The target is a tetratricopeptide repeat protein from Enterobacterales. The site lies toward its N-terminal end, on a surface of short helices and adjoining loops that mixes hydrophobic and charged side chains.

Target sequence: MKKAFELYQVAAELGNTDAQVDLGDMYYSGEETSQSYEKANYWYEKAAKNNSAKAQMYLGYAYLNGKGVAVDYDKAKNFLELAVKQGEPSAMYHLGTMFFDGKGVAKDQNQAIPLFKKSCSEGDSNACDKLKEIKTGK

The starting design, a 66-residue minibinder: SIPTQQDEARAVYRTAKLEAAIHKTQQARAADGGRNAEQYDARLRSLRRQVAPATRELQRLLRLAQ

Folding the sequences together gives this model.
Amino acid sequence: MKKAFELYQVAAELGNTDAQVDLGDMYYSGEETSQSYEKANYWYEKAAKNNSAKAQMYLGYAYLNGKGVAVDYDKAKNFLELAVKQGEPSAMYHLGTMFFDGKGVAKDQNQAIPLFKKSCSEGDSNACDKLKEIKTGK
Amino acid sequence: SIPTQQDEARAVYRTAKLEAAIHKTQQARAADGGRNAEQYDARLRSLRRQVAPATRELQRLLRLAQ
């Protein structure tokens, strides 16, 4: 596995976006290396600049929840919007939660619910669960 | 844009994925206790056929980086 990790690193340094995302995931989980949100975010930033929707979503999530960076709702919203524009369902869910809970924006369920609906229809189970929760009034 | 560098980066990435898959398959085979040995061995043969050309290209690139 160490040989594979070194090859991922070479590919990421050569600018391969998928390798940058995978290397970010390895640092995020700590499965193949020592866990580090900061190092994960470093590689996600490079992939996001190359328009990786997954990396944009992970950076949005990181700023939303303070994972390896201080919470910054403006940055979170900007990254999540880039990923939503590319159709990333998880980003739709997270952006929806920002509007639903009023994180960095005023609460706006009229914006949140369509995001949850599209996210759910595209396979995000968290969005489906959120819509079910809203429908039942909790 | 530099198409040759992108092709090289993609080849390195493919090699990394194949090496990780081989390692994971070897570990799964060992943990399985022999119940599905031919299935794992067939997968390993398929993966190894894909690695050799990619590995030669990677070694060529590493020599050029020196």

The binder meets the site with its first helix, which runs from Q5, beside target L14, to H23, beside target M1. All structures and outcomes here are computed rather than measured, so effects on binding are plausible estimates at best.

If you make V12->E in the starting design, predicted binding to the target drops sharply. Binder V12 rests against target L7, V10 and A11, whereas the mutant cannot be placed on the target with confidence. That patch is hydrophobic, and burying a carboxylate there probably costs solvation with no charged partner to repay it. The start remains the working design.

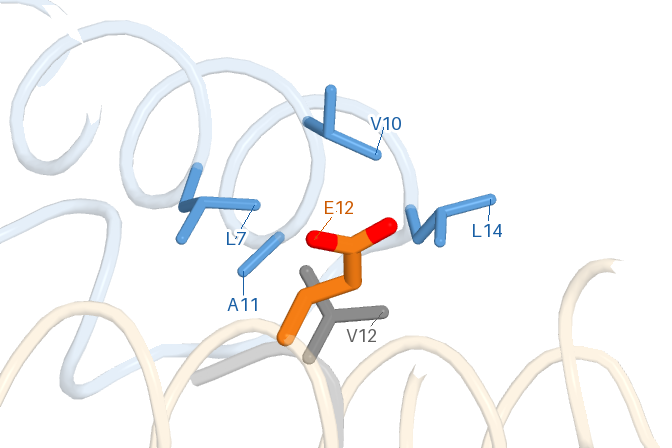
V12->E beside target L7, V10, A11 and L14, with the old side chain in gray, the new one in orange and target residues in blue. These views use one predicted model apiece and draw its polar contacts as dashes; the text goes by what most predictions agree on, which may be fewer bonds.

If the binder undergoes V12->L, its complex is expected to form about as readily as before. Leucine keeps target V10 and A11 but gives up L7, while binder K17 picks up a salt bridge to target D22. The position appears to accept a slightly larger hydrophobic side chain without profiting from it, and V12 stays.

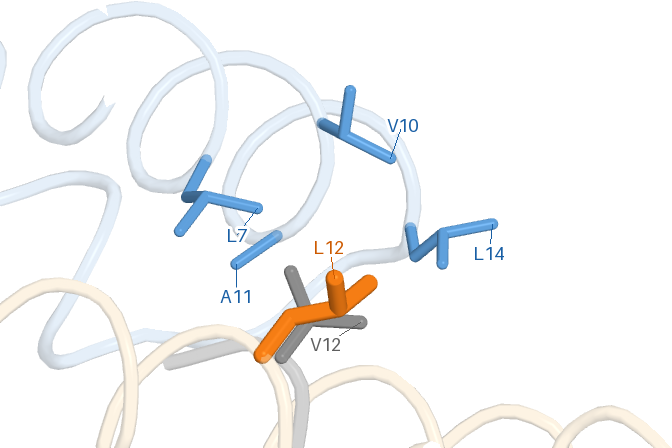
V12->L beside target L7, V10, A11 and L14.

The binder with A16->V is a far weaker predicted hit than the working design. Binder A16 sits against target L7 and Y8, and with valine there is no dependable bound structure. The likely reason is space: a methyl group lets the helices approach closely, and a branched side chain would wedge them apart.

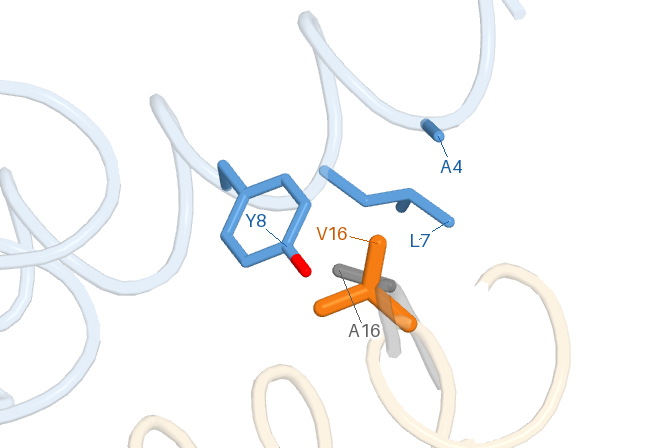
A16->V with target A4, L7 and Y8.

As for A20->R, this mutant is modelled to bind the target more tightly. Alanine touches only target M1; arginine instead lies along target Y8 and M26 and forms a salt bridge with E31. Binder K24 also pairs with target E31, while binder K17 loosens its contact with target Y8. Arginine seems to suit the spot by offering both a long stem for packing and a positive tip for an acidic loop. R20 enters the working design.

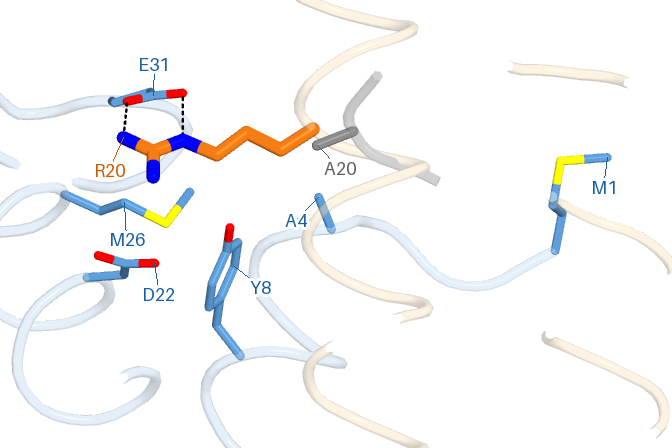
A20->R among target M1, A4, Y8, D22, M26 and E31.

For the K17->W mutant, the computed verdict is inconsequential. Lysine now only grazes target Y8, and tryptophan does little more than brush Y8 and D22. Binder Y13 loses its packing against target D22, and binder E19 its contact with target A4, at no evident net cost. The large ring apparently finds no pocket to fill, so K17 is retained.

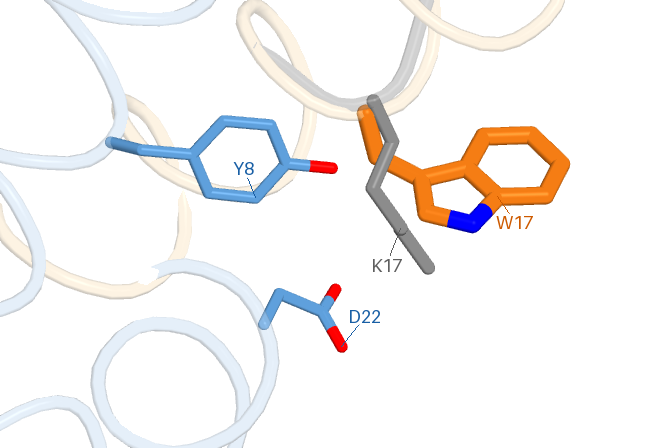
K17->W near target Y8 and D22.

If you make N36->G, predicted binding stays put. The position is in the binder's second helix, and neither residue holds a lasting contact with the target. Glycine can destabilize a helix, but no penalty is apparent here. The edit is not carried forward.

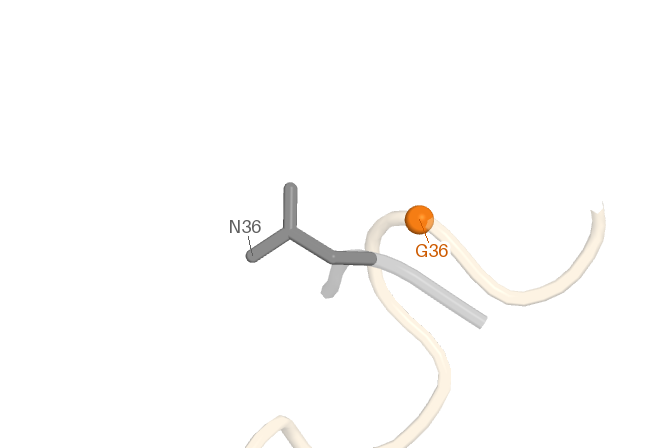
N36->G, with no target residue near enough to be drawn.

With E19->P, the complex is expected to form much less readily. Binder E19 leans on target A4, while proline has no persistent partner; a new salt bridge from binder R20 to target D22 does not make up the difference. Proline lacks the backbone NH that a helix uses for hydrogen bonding, so distortion of the binding helix may matter more than the lost contact.

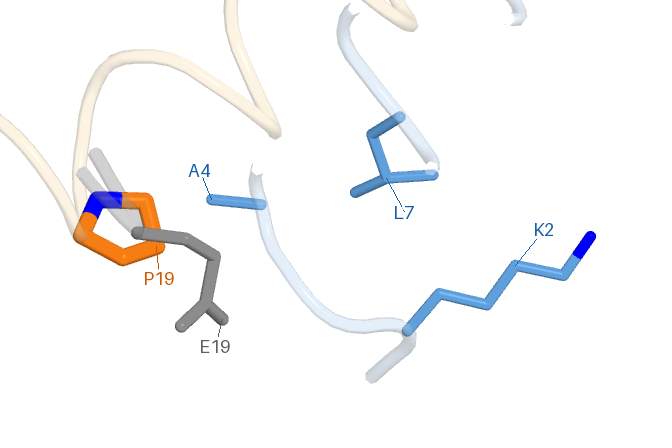
E19->P near target K2, A4 and L7.

The binder with Q5->W, A9->I, Y13->N and R20->Y together is a much weaker predicted hit than the working design. Beforehand, binder Q5 and A9 both touch target L14, binder Y13 hydrogen-bonds to target D22, and binder R20 pairs with target E31. Afterward, no reliable binding mode emerges. The set adds bulk at one end of the helix, shrinks a central aromatic residue and removes a charge, and the loss cannot be assigned to any one edit.

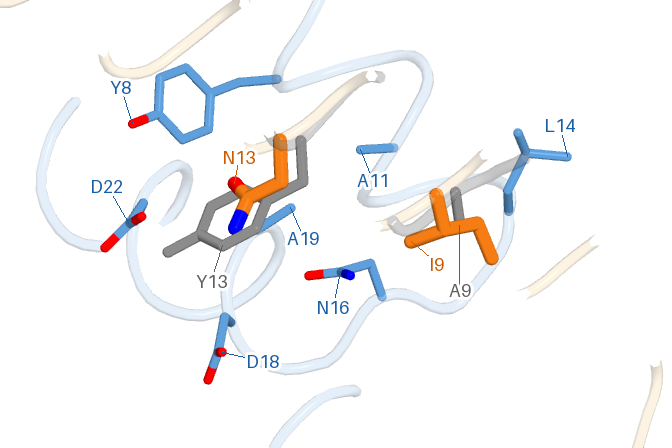
Y13->N and A9->I with target Y8, A11, L14, N16, D18, A19 and D22.

Turning to A16->Y, the mutant is modelled to bind far more loosely. Alanine's fit against target L7 and Y8 gives way to a complex with no trustworthy arrangement. An aromatic ring could in principle stack on target Y8, but there seems to be no room for one between the helices.

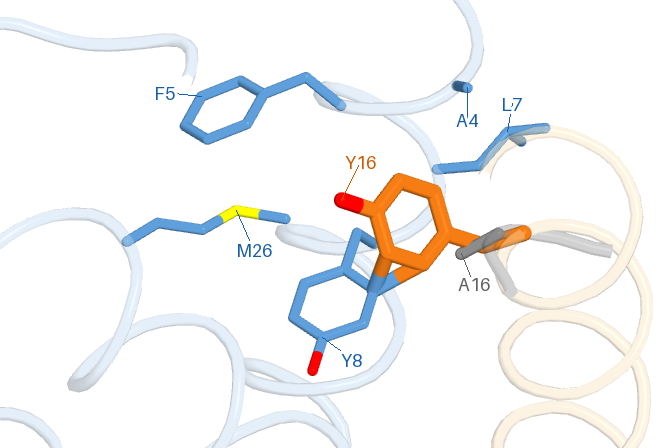
A16->Y among target A4, F5, L7, Y8 and M26.

The computed verdict on Q5->R is neutral. Glutamine lies against target L14 and hydrogen-bonds to its backbone. Arginine does both and adds a hydrogen bond to the backbone of target E13. At the rim of the interface, where water competes for such bonds, the addition may be worth little. The working design keeps Q5.

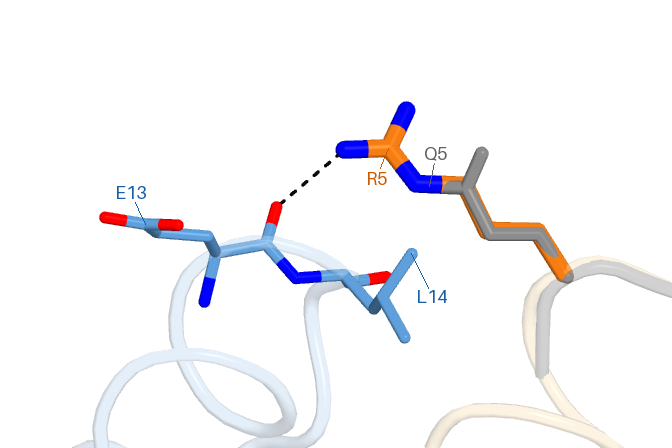
Q5->R beside target E13 and L14.

If you make A16->W, predicted binding falls steeply. Where alanine tucks against target L7 and Y8, tryptophan leaves the binder without a credible placement. Valine, tyrosine and tryptophan differ in shape but all exceed alanine in volume, which points to size as the shared problem.

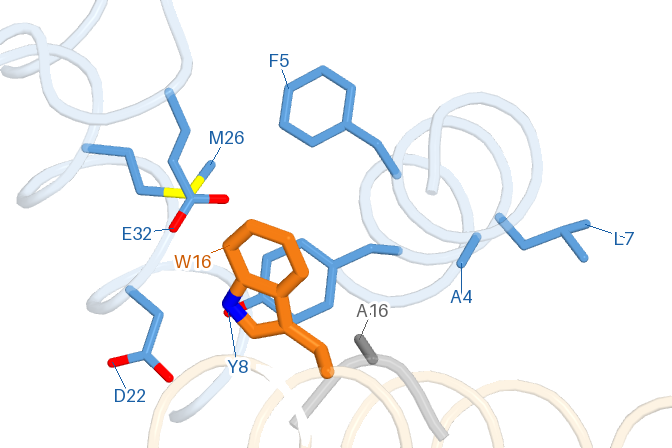
A16->W among target A4, F5, L7, Y8, D22, M26 and E32.

If the binder undergoes A9->L, the complex is expected to form far less readily. Leucine keeps alanine's contacts with target L14 and N16 and even reaches A11. However, binder Q5 loses both its hydrogen bond and its packing with target L14, and binder Y13 no longer packs against target D22. The larger side chain probably shifts the helix, gaining a local contact at its neighbours' expense.

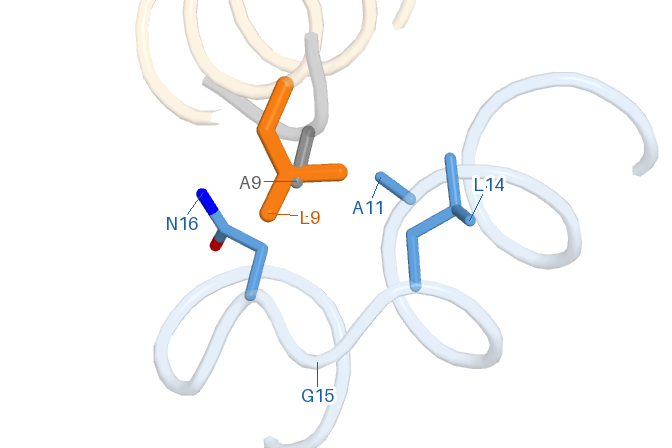
A9->L beside target A11, L14, G15 and N16.

The binder with Q5->W alone is a weaker predicted hit than the working design. Tryptophan still lies against target L14, but the hydrogen bond to that residue's backbone is gone. Since arginine keeps the bond and holds its ground, the polar link appears more useful here than extra hydrophobic surface.

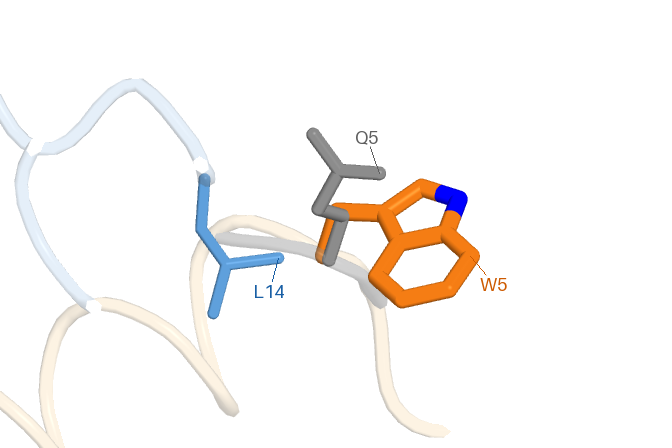
Q5->W beside target L14.

As for Y13->M, the modelled hold on the target is looser. Binder Y13 spans target Y8, N16, D18, A19 and D22 and hydrogen-bonds to D22. Methionine retains Y8, D18 and A19 but loses N16 and D22, although binder R20 gains a contact with target A4. A flexible thioether presumably replaces some of the ring's packing and none of the hydroxyl's role.

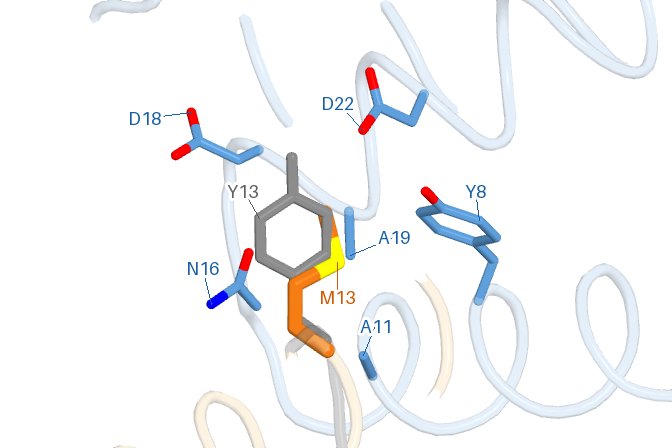
Y13->M among target Y8, A11, N16, D18, A19 and D22.

For the mutant combining Q5->M, A9->E, K17->E and R20->V, the computed verdict is strongly detrimental. No convincing complex remains, where the working design has binder Q5 and A9 on target L14, binder K17 skimming target Y8, and binder R20 bridging to target E31. Removing positive charges and adding negative ones near an acidic surface is a plausible cause, as is crowding at binder position 9, but these effects cannot be separated.

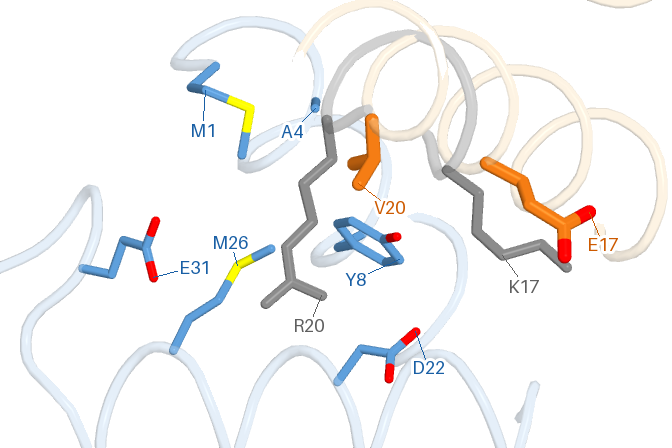
R20->V and K17->E with target M1, A4, Y8, D22, M26 and E31.

If you make T15->V, predicted binding goes up. Both residues rest on target L7, so the contacts alone do not explain the gain. Valine has nearly the shape of threonine, with a methyl in place of the hydroxyl, and may be a better neighbour for a leucine. V15 joins R20 in the working design.

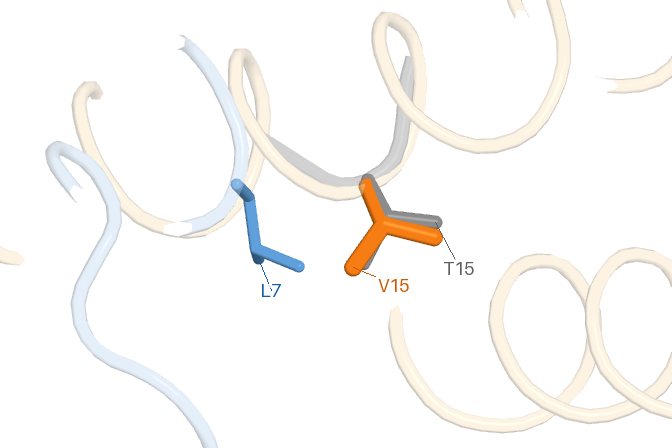
T15->V beside target L7.

If the binder undergoes E8->I, K24->R, V51->L and Q59->E together, its complex is expected to form more readily. Binder position 8 makes only glancing contact with target L14 before and after, and R24 preserves the salt bridge that lysine makes to target E31. Binder positions 51 and 59, in the second helix, have no sustained target contact in either form. The contacts offer no clear explanation, and no single edit can take the credit. All four are carried forward.

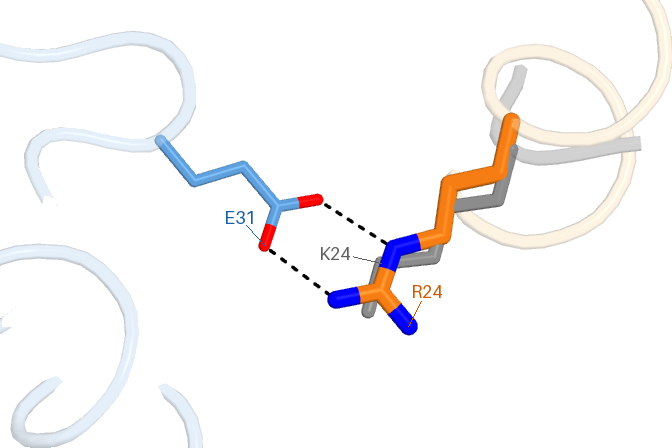
K24->R beside target E31.

The updated binder with A9->L is a far weaker predicted hit than the working design. Binder A9 still nestles against target L14 and N16, and this time the leucine mutant has no reliable bound position at all. A large loss in both backgrounds strengthens the inference that space here is tight.

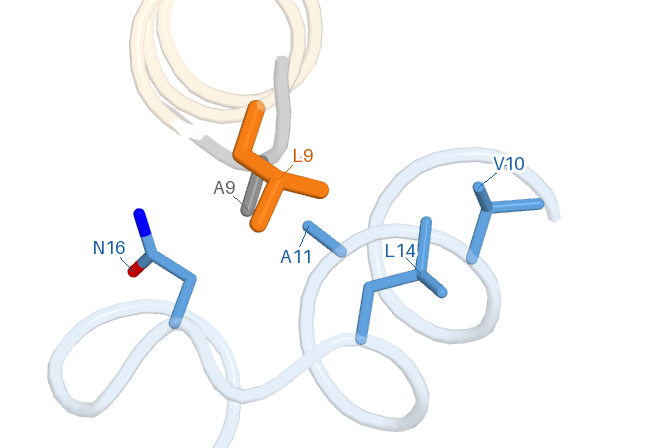
A9->L with target V10, A11, L14 and N16.

In the case of Y13->Q, the mutant is modelled to bind more loosely. Glutamine keeps target N16 and A19 but loses Y8, D18 and D22, including the hydrogen bond. Although its amide can donate such bonds, it apparently lacks the reach and broad face of tyrosine. Like methionine, it covers only part of the same surface, and Y13 stays.

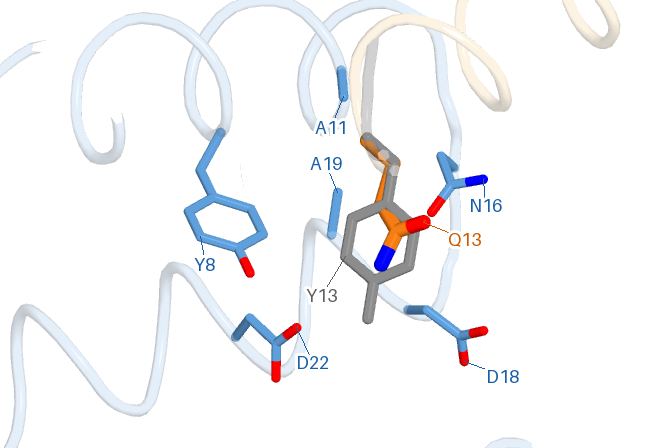
Y13->Q among target Y8, A11, N16, D18, A19 and D22.

The best design overall carries E8->I, T15->V, A20->R, K24->R, V51->L and Q59->E. It ranks far above the start in the predictions, and its interface is modelled with confidence.

Final sequence: SIPTQQDIARAVYRVAKLERAIHRTQQARAADGGRNAEQYDARLRSLRRQLAPATRELERLLRLAQ

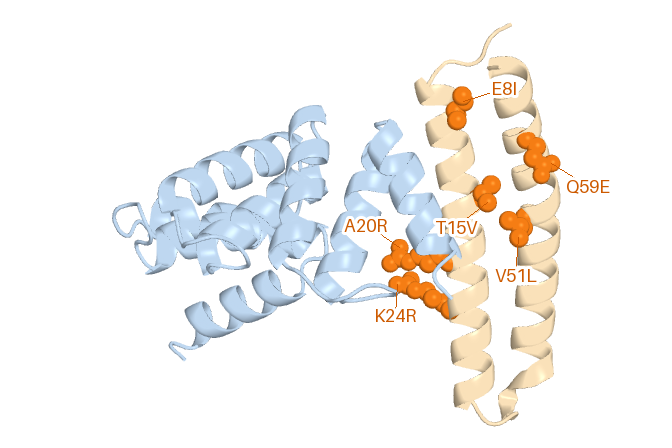
The whole final complex, with the target in pale blue, the binder in pale orange and the side chains that differ from the start as orange spheres.

Against this target, the predictions favor one close-fitting helix whose interface is carried by binder positions 5, 9, 12, 13, 16 and 20. Alanine is preferred at 9, against target L14 and N16, and at 16, against target L7 and Y8. Position 12 calls for a hydrophobic side chain, valine or leucine, facing target V10 and A11, and valine is favored over threonine at nearby binder position 15. Tyrosine is the best residue tried at 13, combining broad packing with a hydrogen bond to target D22. Position 5 suits glutamine or arginine, either of which can hydrogen-bond to the backbone of target L14.

Farther along the helix, the predictions favor arginine at 20, lying across target Y8 and M26 and pairing with E31, accompanied by a basic residue at binder position 24. Binder K17, E19 and H23 complete the final interface, with E19 forming a salt bridge to target K3. The edits to avoid are added bulk at binder positions 9 or 16, a negative charge at 12, proline at 19, and replacements at 5 or 13 that give up their hydrogen bonds.